Fitting a minibinder to an L,D-transpeptidase domain

A protein surface that mixes oily and charged groups sets a binder two tasks at once. It has to cover the nonpolar patches closely, and it has to offer new partners to any polar groups it cuts off from water. The site here, on an L,D-TPase catalytic domain-containing protein from Alphaproteobacteria, posed that problem with tryptophans, prolines and methionines lying among arginines and glutamates.

The target sequence was: MTSLSLGRRQFMAGAASLSALALAGCATTSPRITVPAAPVRHGVPADVQLMYGPVYDEPFPLRAADMSLVDPIYWRQQVIDPTGEQPGTIVVDTANRFLYHVGADGLATRYGVGIGRAGYAWSGRAHIAYKRAWPTWTPPSEMIGRQPELEPYRHGMEPGVGNPLGARTLYIHQGNVDTIYRIHGNPDERSIGQAVSSGCVRLLQQDIIHLHDAVRVGSTLVVV

The starting minibinder, 64 residues long, was: MINFKDLEGQTIEEAYEEAFEEYVKEMKEEGKDPFDFGNFYDFQQDFIFENRDDYLEWKKEQQQ

In silico complex, binder last:
């Protein structure tokens, strides 16, 4: 009983200093507090902050994305399907830098993407041939054999947050022909909604993980 | 090794060698590491897709 009397004194003097608020965290009942974080990070709603929060249940932990660096039109959201494609289809809108995954309900999930030169160089219909979590990336052997500095990469760059393919990659074929077109992860928030210098279609790590989990192998891809 | 569509008189391999030399030069002038995997990946994607049809045809020939 007397040990709790310290709480009252700290309430007067110390609660403001260190508390205290550790105590709120310690209460473990904080999850029942449903006060939405204001768009306190300058207009980033609490649900968006949660959606792009850190990811610890991956082989490599992912930091939270700073969504204040991304125009709100590029935050992952449900929209009325503007594509007219069948449910399950993925549509990349290169001009506006969106990716749509068409739902069964007249809605689509819209993702913001970065589009590199490769992403603009090709358009058409294809399909998701396979997908990988945390892939290696192997340069063509022809591009290694002339450059001794690249020899350590002959057997592929290991998976990880520094790998240019990121946490997930979708591999795109037309029939049985590899298009070399890739939809993959990217850690750089500033690239979303941008025409980036290179690469194909890049999503934030949290977004590519979400898309990867939702997409079935064999799904139609349309790049416009 | 014949480049049926190379009106510039180059094979895809010769074009790659020139592009890579220019890439290394540009990266060094900008103070960037040309052998950083992100930078090299970006260059490779740009080259391959800029020359997509010739590259895909060359890859088919390598599998024969």

However plausible they look, the structures and binding effects described here were all computed, and none was measured. Each variant was made from the best design so far, called the template, and compared with it. Below, residues numbered up to 64 belong to the binder, and those above 100 belong to the target.

The first variant changed R to Q at position 52, in the binder's second helix, where the arginine lay against the target's W122. The predicted effect was negative, and the template was kept. The variant could not be placed reliably on the target, so the cause was uncertain, but glutamine may have been too small to cover the same surface.

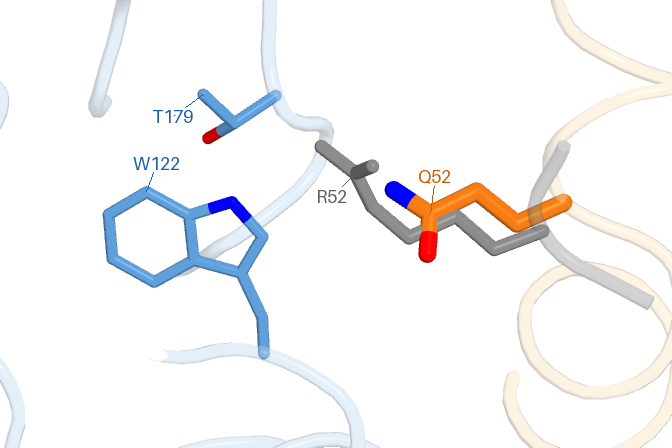
R to Q at position 52 near target W122 and T179, with the old side chain in gray, the new one in orange and target residues in blue. Only one of the repeated predictions is pictured each time, with dashes for its possible hydrogen bonds; only those that persist from model to model count as bonds in the text.

In the first helix, F to V at position 20 replaced a ring that rested on the target's Q147. This was predicted to be neutral and was not retained. Valine only grazed Q147, but the binder's V24 picked up that contact, which may have made up for the missing ring.

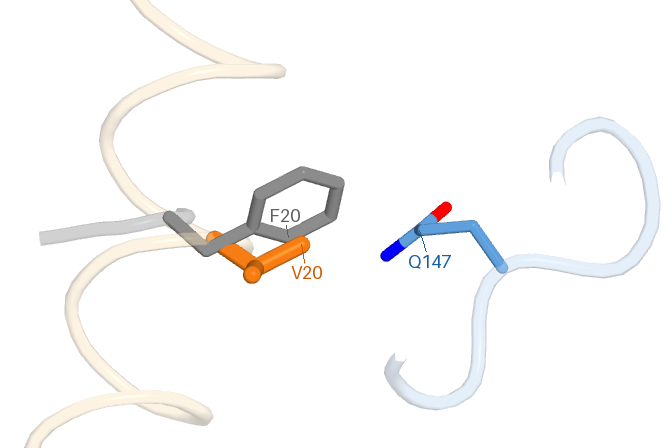
F to V at position 20, beside target Q147.

The next variant combined Y to V at position 16, F to R at 35, Y to K at 41 and Q to N at 62. Y16 had touched M143, F35 had lain across E149 and L150, and Q62 had brushed E142. Y41 had nestled among W137, P164 and L165 while hydrogen bonding to H184. The result was expected to be a weaker binder and was dropped. No dependable bound structure emerged. Losing aromatic cover over nonpolar surface was a plausible cause, though no single mutation could be blamed.

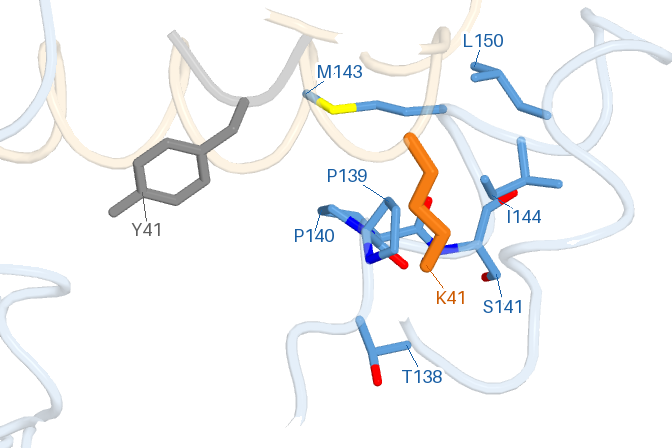
Y to K at position 41, with the variant laid onto the template's pose and target residues including P139, P140, M143 and L150.

F to K at position 49 altered a second-helix residue surrounded by the target's A118, A121, I180, Y181 and C200. The mutation was predicted to be deleterious, and the template stood. The new contacts could not be established, but such a nonpolar pocket would probably offer little to repay the cost of stripping water from a lysine's charge.

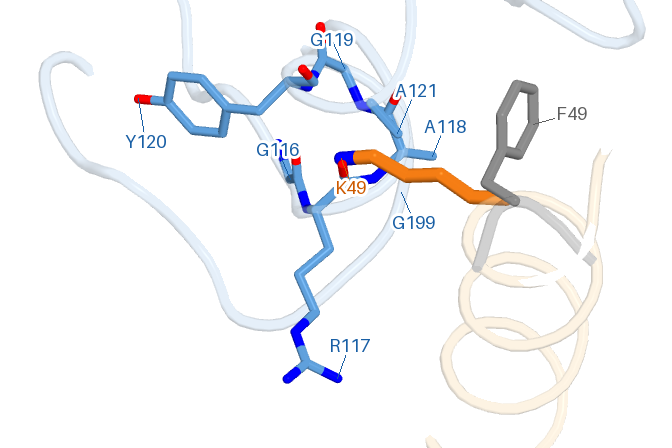
F to K at position 49, with the variant laid onto the template's pose near target R117, A118, A121 and G199.

Farther along that helix, Y to Q at position 55 exchanged a ring that leaned on the target's I180. The predicted effect was negative, so the tyrosine stayed. The variant's placement was uncertain. A smaller, polar amide was probably a poorer partner for isoleucine than the face of an aromatic ring.

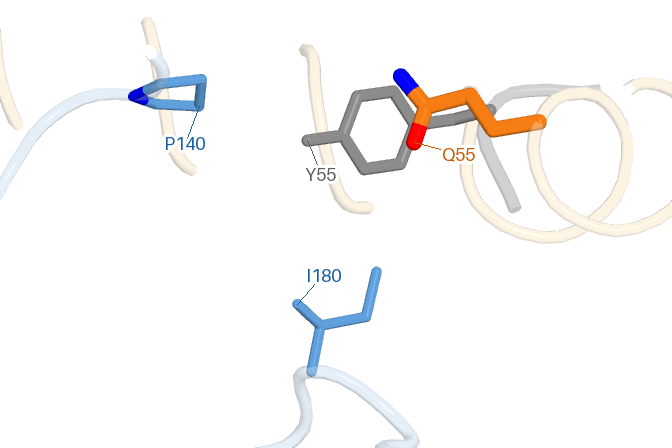
Y to Q at position 55, with the variant laid onto the template's pose beside target P140 and I180.

Q to N at position 62 was then tried alone, at a residue that only skimmed the target's E142. It was predicted to be neutral and was left behind. Asparagine made no lasting contact, as suited a position on the fringe of the interface. This suggested that the earlier combination had suffered from its changes at 16, 35 or 41.

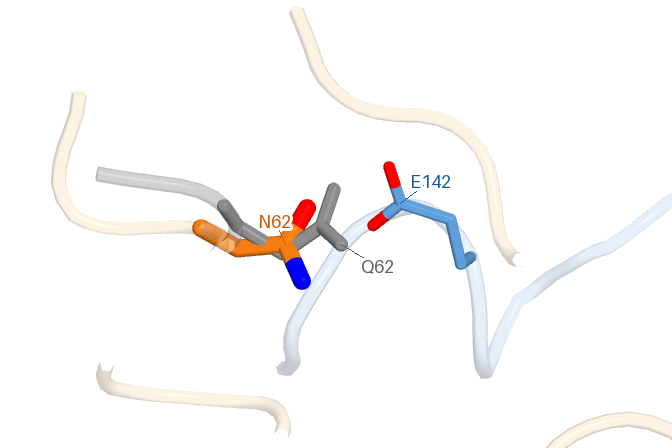
Q to N at position 62 near target E142, with the old binder laid onto the new pose.

G to F at position 38 came near the start of the second helix, where glycine had no regular contact with the target. The mutation was predicted to be beneficial, and this variant became the template. The new ring lay against G162, N163, P164 and P187, and the binder's Y41 settled against H184, although a few contacts with W137 and M143 were lost. Glycine and proline present surfaces that aromatic rings fit well, so the gain probably came from covering an unused patch of target loop.

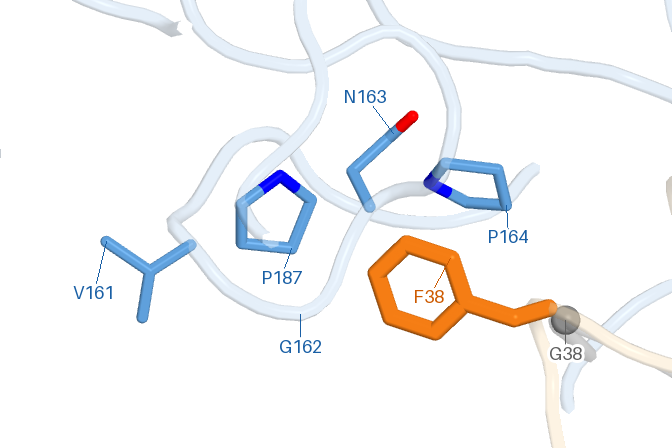
G to F at position 38, with target V161, G162, N163, P164 and P187.

On that template came F to K at position 40, D to S at both 42 and 46, and F to M at 49. F40 had sat among W137, P139, L150 and Y153, while D42 had formed a hydrogen bond to S198 and a salt bridge with R202. D46 had lightly touched R117 and S197, and F49 had contacted A118, I180 and C200. The predicted effect was strongly negative, and the set was discarded. With no trustworthy model of the complex, the lysine in a hydrophobic cluster and the removal of R202's acidic partner remained only suspects.

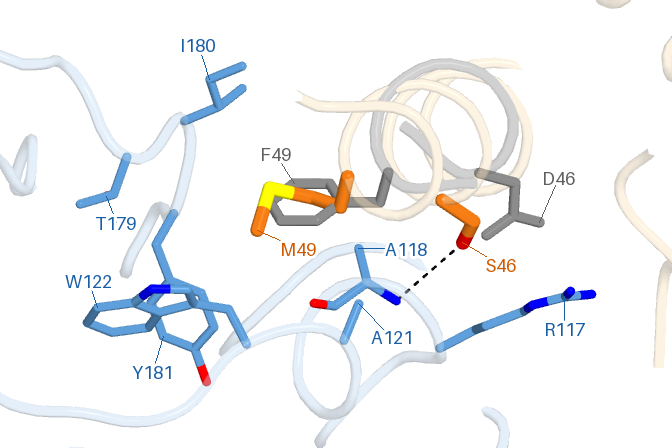
F to M at position 49 and D to S at 46, with target residues including R117, A118, W122, I180 and Y181.

Another variant carried F to W at position 35, F to H at 40, D to E at 46 and E to D at 50. F35, in the loop before the second helix, had touched E149 and L150 and made a backbone hydrogen bond to Y153. F40 had occupied its cluster around W137, D46 had grazed R117 and S197, and E50 had lacked a steady partner. This was expected to be a much weaker binder, and the template was unchanged. Its bound arrangement was unresolved. Like the previous variant, it put a more polar residue at 40, which hinted at a need for hydrophobicity there without isolating it.

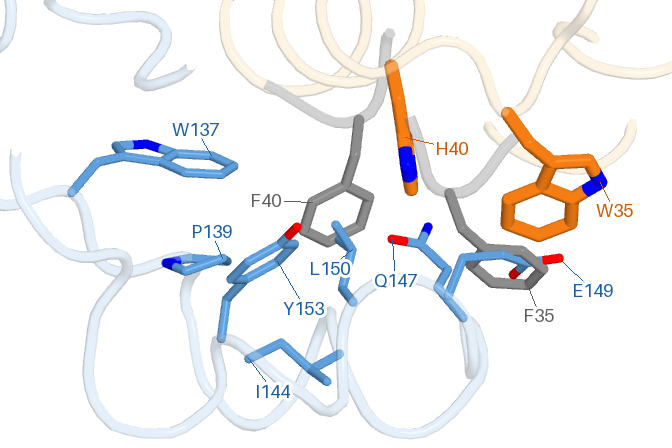
F to H at position 40 and F to W at 35, with target residues including W137, P139, E149, L150 and Y153.

F to P at position 37 replaced a ring that touched the target's Y153, M157 and P164 from the start of the second helix. The predicted effect was strongly positive, making this the new template. Proline fitted against W137, M157 and P164. Nearby, Q44 traded simple contact with W137 for a hydrogen bond, F40 reached M143 and D42 reached G199, while Y41 lost its hydrogen bond to H184. Proline is well suited to a helix's first turn, and its compact, rigid ring may have steadied the helix and let it seat better.

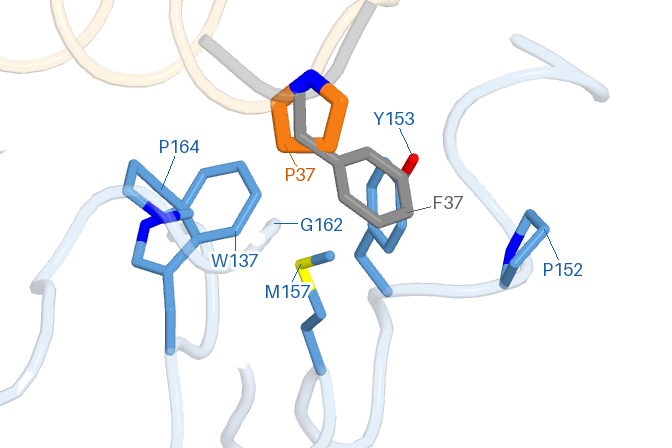
F to P at position 37, with target residues including W137, Y153, M157 and P164.

Next door, F to K at position 38 swapped out the ring covering G162, N163, P164 and P187. Predicted binding was essentially unchanged, and phenylalanine remained in the template. Lysine still lay along G162 and P164 and added a hydrogen bond to the backbone of V161. Its hydrocarbon stem and polar tip apparently stood in for the ring, suggesting that reaching this loop mattered more than being aromatic.

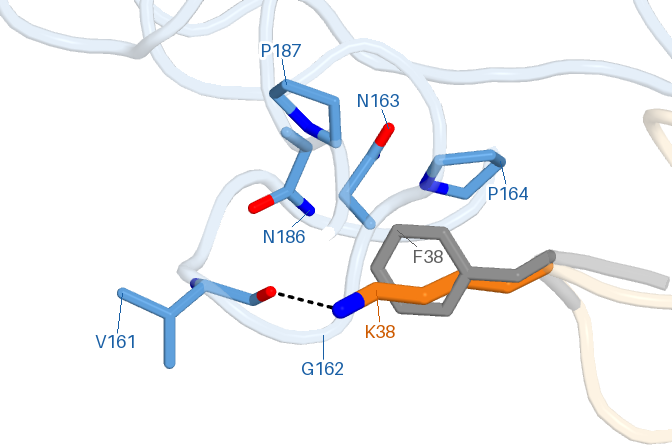
F to K at position 38, with target residues including V161, G162, P164 and P187.

The following variant combined F to E at position 4, D to K at 6, I to M at 48 and F to M at 49. In the binder's opening loop, F4 had rested on R117 and D6 had made no stable contact. I48 had touched M143 and I180, and F49 had sat against A118, W122, I180 and Y181. The variant was expected to be a stronger binder, and all four mutations entered the template. E4 added a salt bridge with R117, K6 still had no steady partner, and both methionines kept their predecessors' contacts. Elsewhere, R52 gained a hydrogen bond to Q174, L56 met I180, and K59 paired with E142. Charge pairing and more adaptable packing could both have contributed.

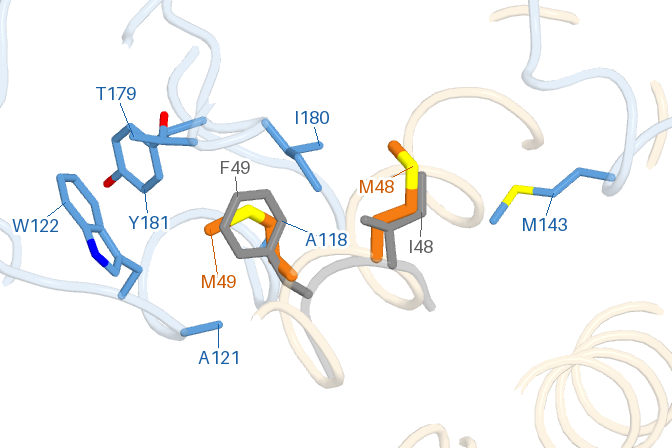
F to M at position 49 and I to M at 48, with target residues including A118, W122, M143, I180 and Y181.

Then came E to D at position 4, P to I at 37, Y to W at 41 and Q to I at 45. E4 had paired with R117, P37 had touched W137, Y153, M157 and P164, and Y41 had contacted W137, P164, L165 and H184. Q45 had lain against C200 and hydrogen bonded to the backbone of I180. Together the mutations were predicted to be deleterious, and none was kept. D4 and I37 preserved the old partners, W41 exchanged H184 for R182, and I45 touched A118, I180 and G199. Hydrogen bonds from position 45 to I180, Q44 to W137 and R52 to Q174 disappeared, a loss that the added nonpolar contact may have failed to repay.

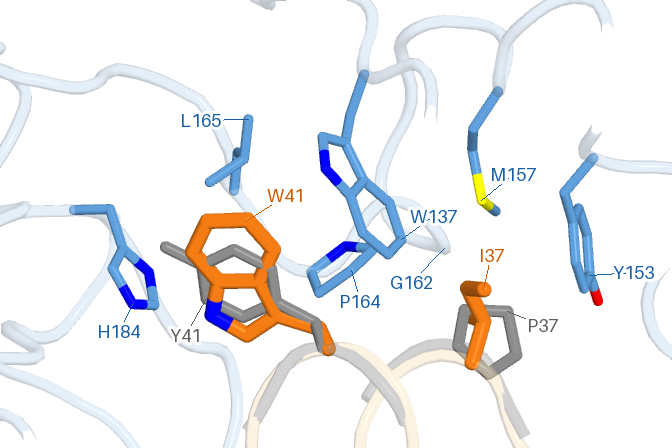
P to I at position 37 and Y to W at 41, with target residues including W137, Y153, P164, L165 and H184.

M to F at position 49 put the original residue back where methionine touched A118, W122, I180 and Y181. The predicted effect was negative, so methionine stayed. The ring kept those partners and also reached A121 and C200, but the binder lost I2's backbone hydrogen bond to R117, E4's packing against R117 and D42's contact with G199. The stiffer, bulkier side chain may have filled the pocket at its neighbours' expense. This single reversal supported a share of the credit for M49 in the earlier gain.

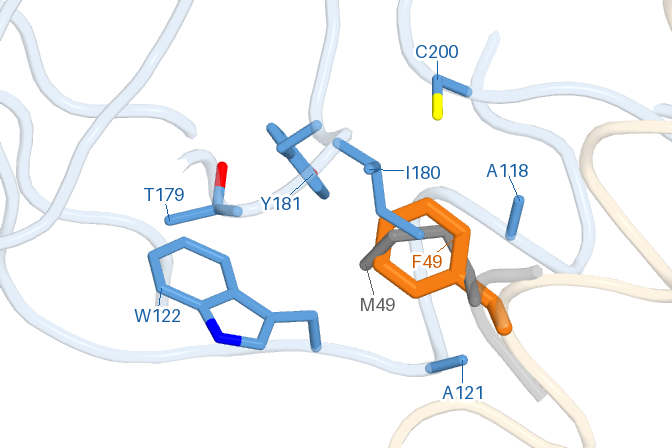
M to F at position 49, with target residues including A118, A121, W122, I180, Y181 and C200.

R to Y at position 52 replaced an arginine that now lay against W122 and T179 and hydrogen bonded to Q174 and the backbone of T179. The change was predicted to be neutral and was not adopted. Tyrosine touched T179 and I180 and bonded to the backbone of D178. Y55 gained contacts with P140 and E142, while L56 left I180 and K59 lost its salt bridge. Taken with the earlier glutamine result, this suggested that size and reach mattered more here than positive charge.

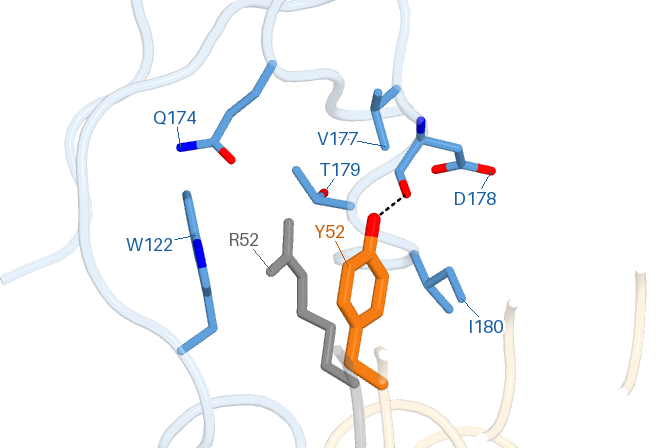
R to Y at position 52, with target residues including W122, Q174, D178, T179 and I180.

A further variant joined E to F at position 4, Q to M at 45, M to E at 48 and Y to F at 55. E4 had paired with R117, Q45 had engaged C200 and the I180 backbone, M48 had spanned M143 and I180, and Y55 had touched I180 while hydrogen bonding to E142. The net predicted effect was neutral, leaving the template in place. F4 rested on R117, and the other new residues all touched I180. Fresh contacts from Y16 to P140 and from F40 to P139 and P140 may have offset the lost polar bonds, though the individual effects could not be separated.

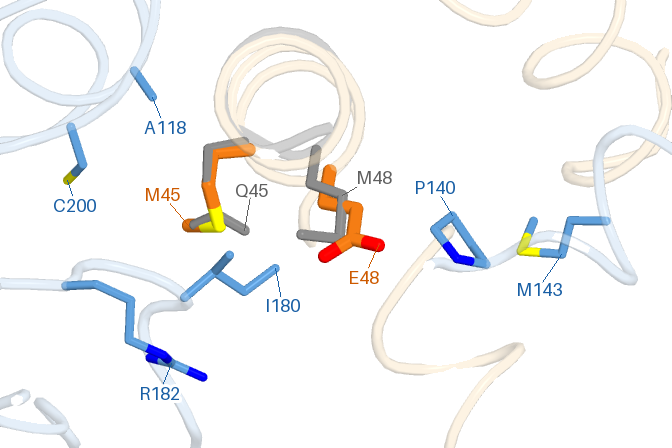
Q to M at position 45 and M to E at 48, with target residues including P140, M143, I180 and C200.

The best design overall was therefore: MINEKKLEGQTIEEAYEEAFEEYVKEMKEEGKDPFDPFNFYDFQQDFMMENRDDYLEWKKEQQQ

It carried F to E at position 4, D to K at 6, F to P at 37, G to F at 38, I to M at 48 and F to M at 49. It was expected to be a much stronger binder than the starting design, and its interface was modelled with confidence.

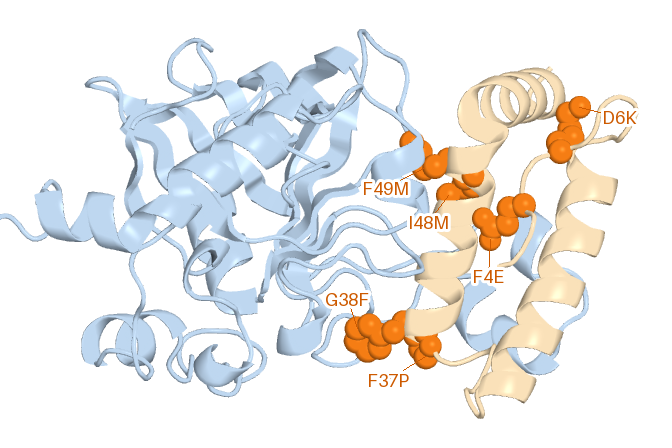
The final complex, with the target in pale blue, the binder in pale orange and the side chains that differ from the start as orange spheres.

For this target, the predictions favored an interface carried by the binder's second helix. At its start, they preferred proline at 37 against the target's W137 and M157, and a side chain at 38 long enough to reach the loop around P164, whether phenylalanine or lysine. Aromatic F40 and Y41 covered the surface around W137, although they were only ever changed alongside other residues. Farther along, the models favored flexible, nonpolar methionine at 49, a large residue able to pack and hydrogen bond at 52, and probably a ring at 55 against I180. Polar partners completed the best design, with acids facing R117 and R202, K59 facing E142, and Q44 and Q45 supplying hydrogen bonds.

The predictions argued against lysine or a return to phenylalanine at 49, against glutamine at 52 or 55 and, less directly, against more polar or charged replacements at 40 and 41. They also favored judging a side chain by the fit of the whole interface, since touching more of the target at one position could cost contacts elsewhere.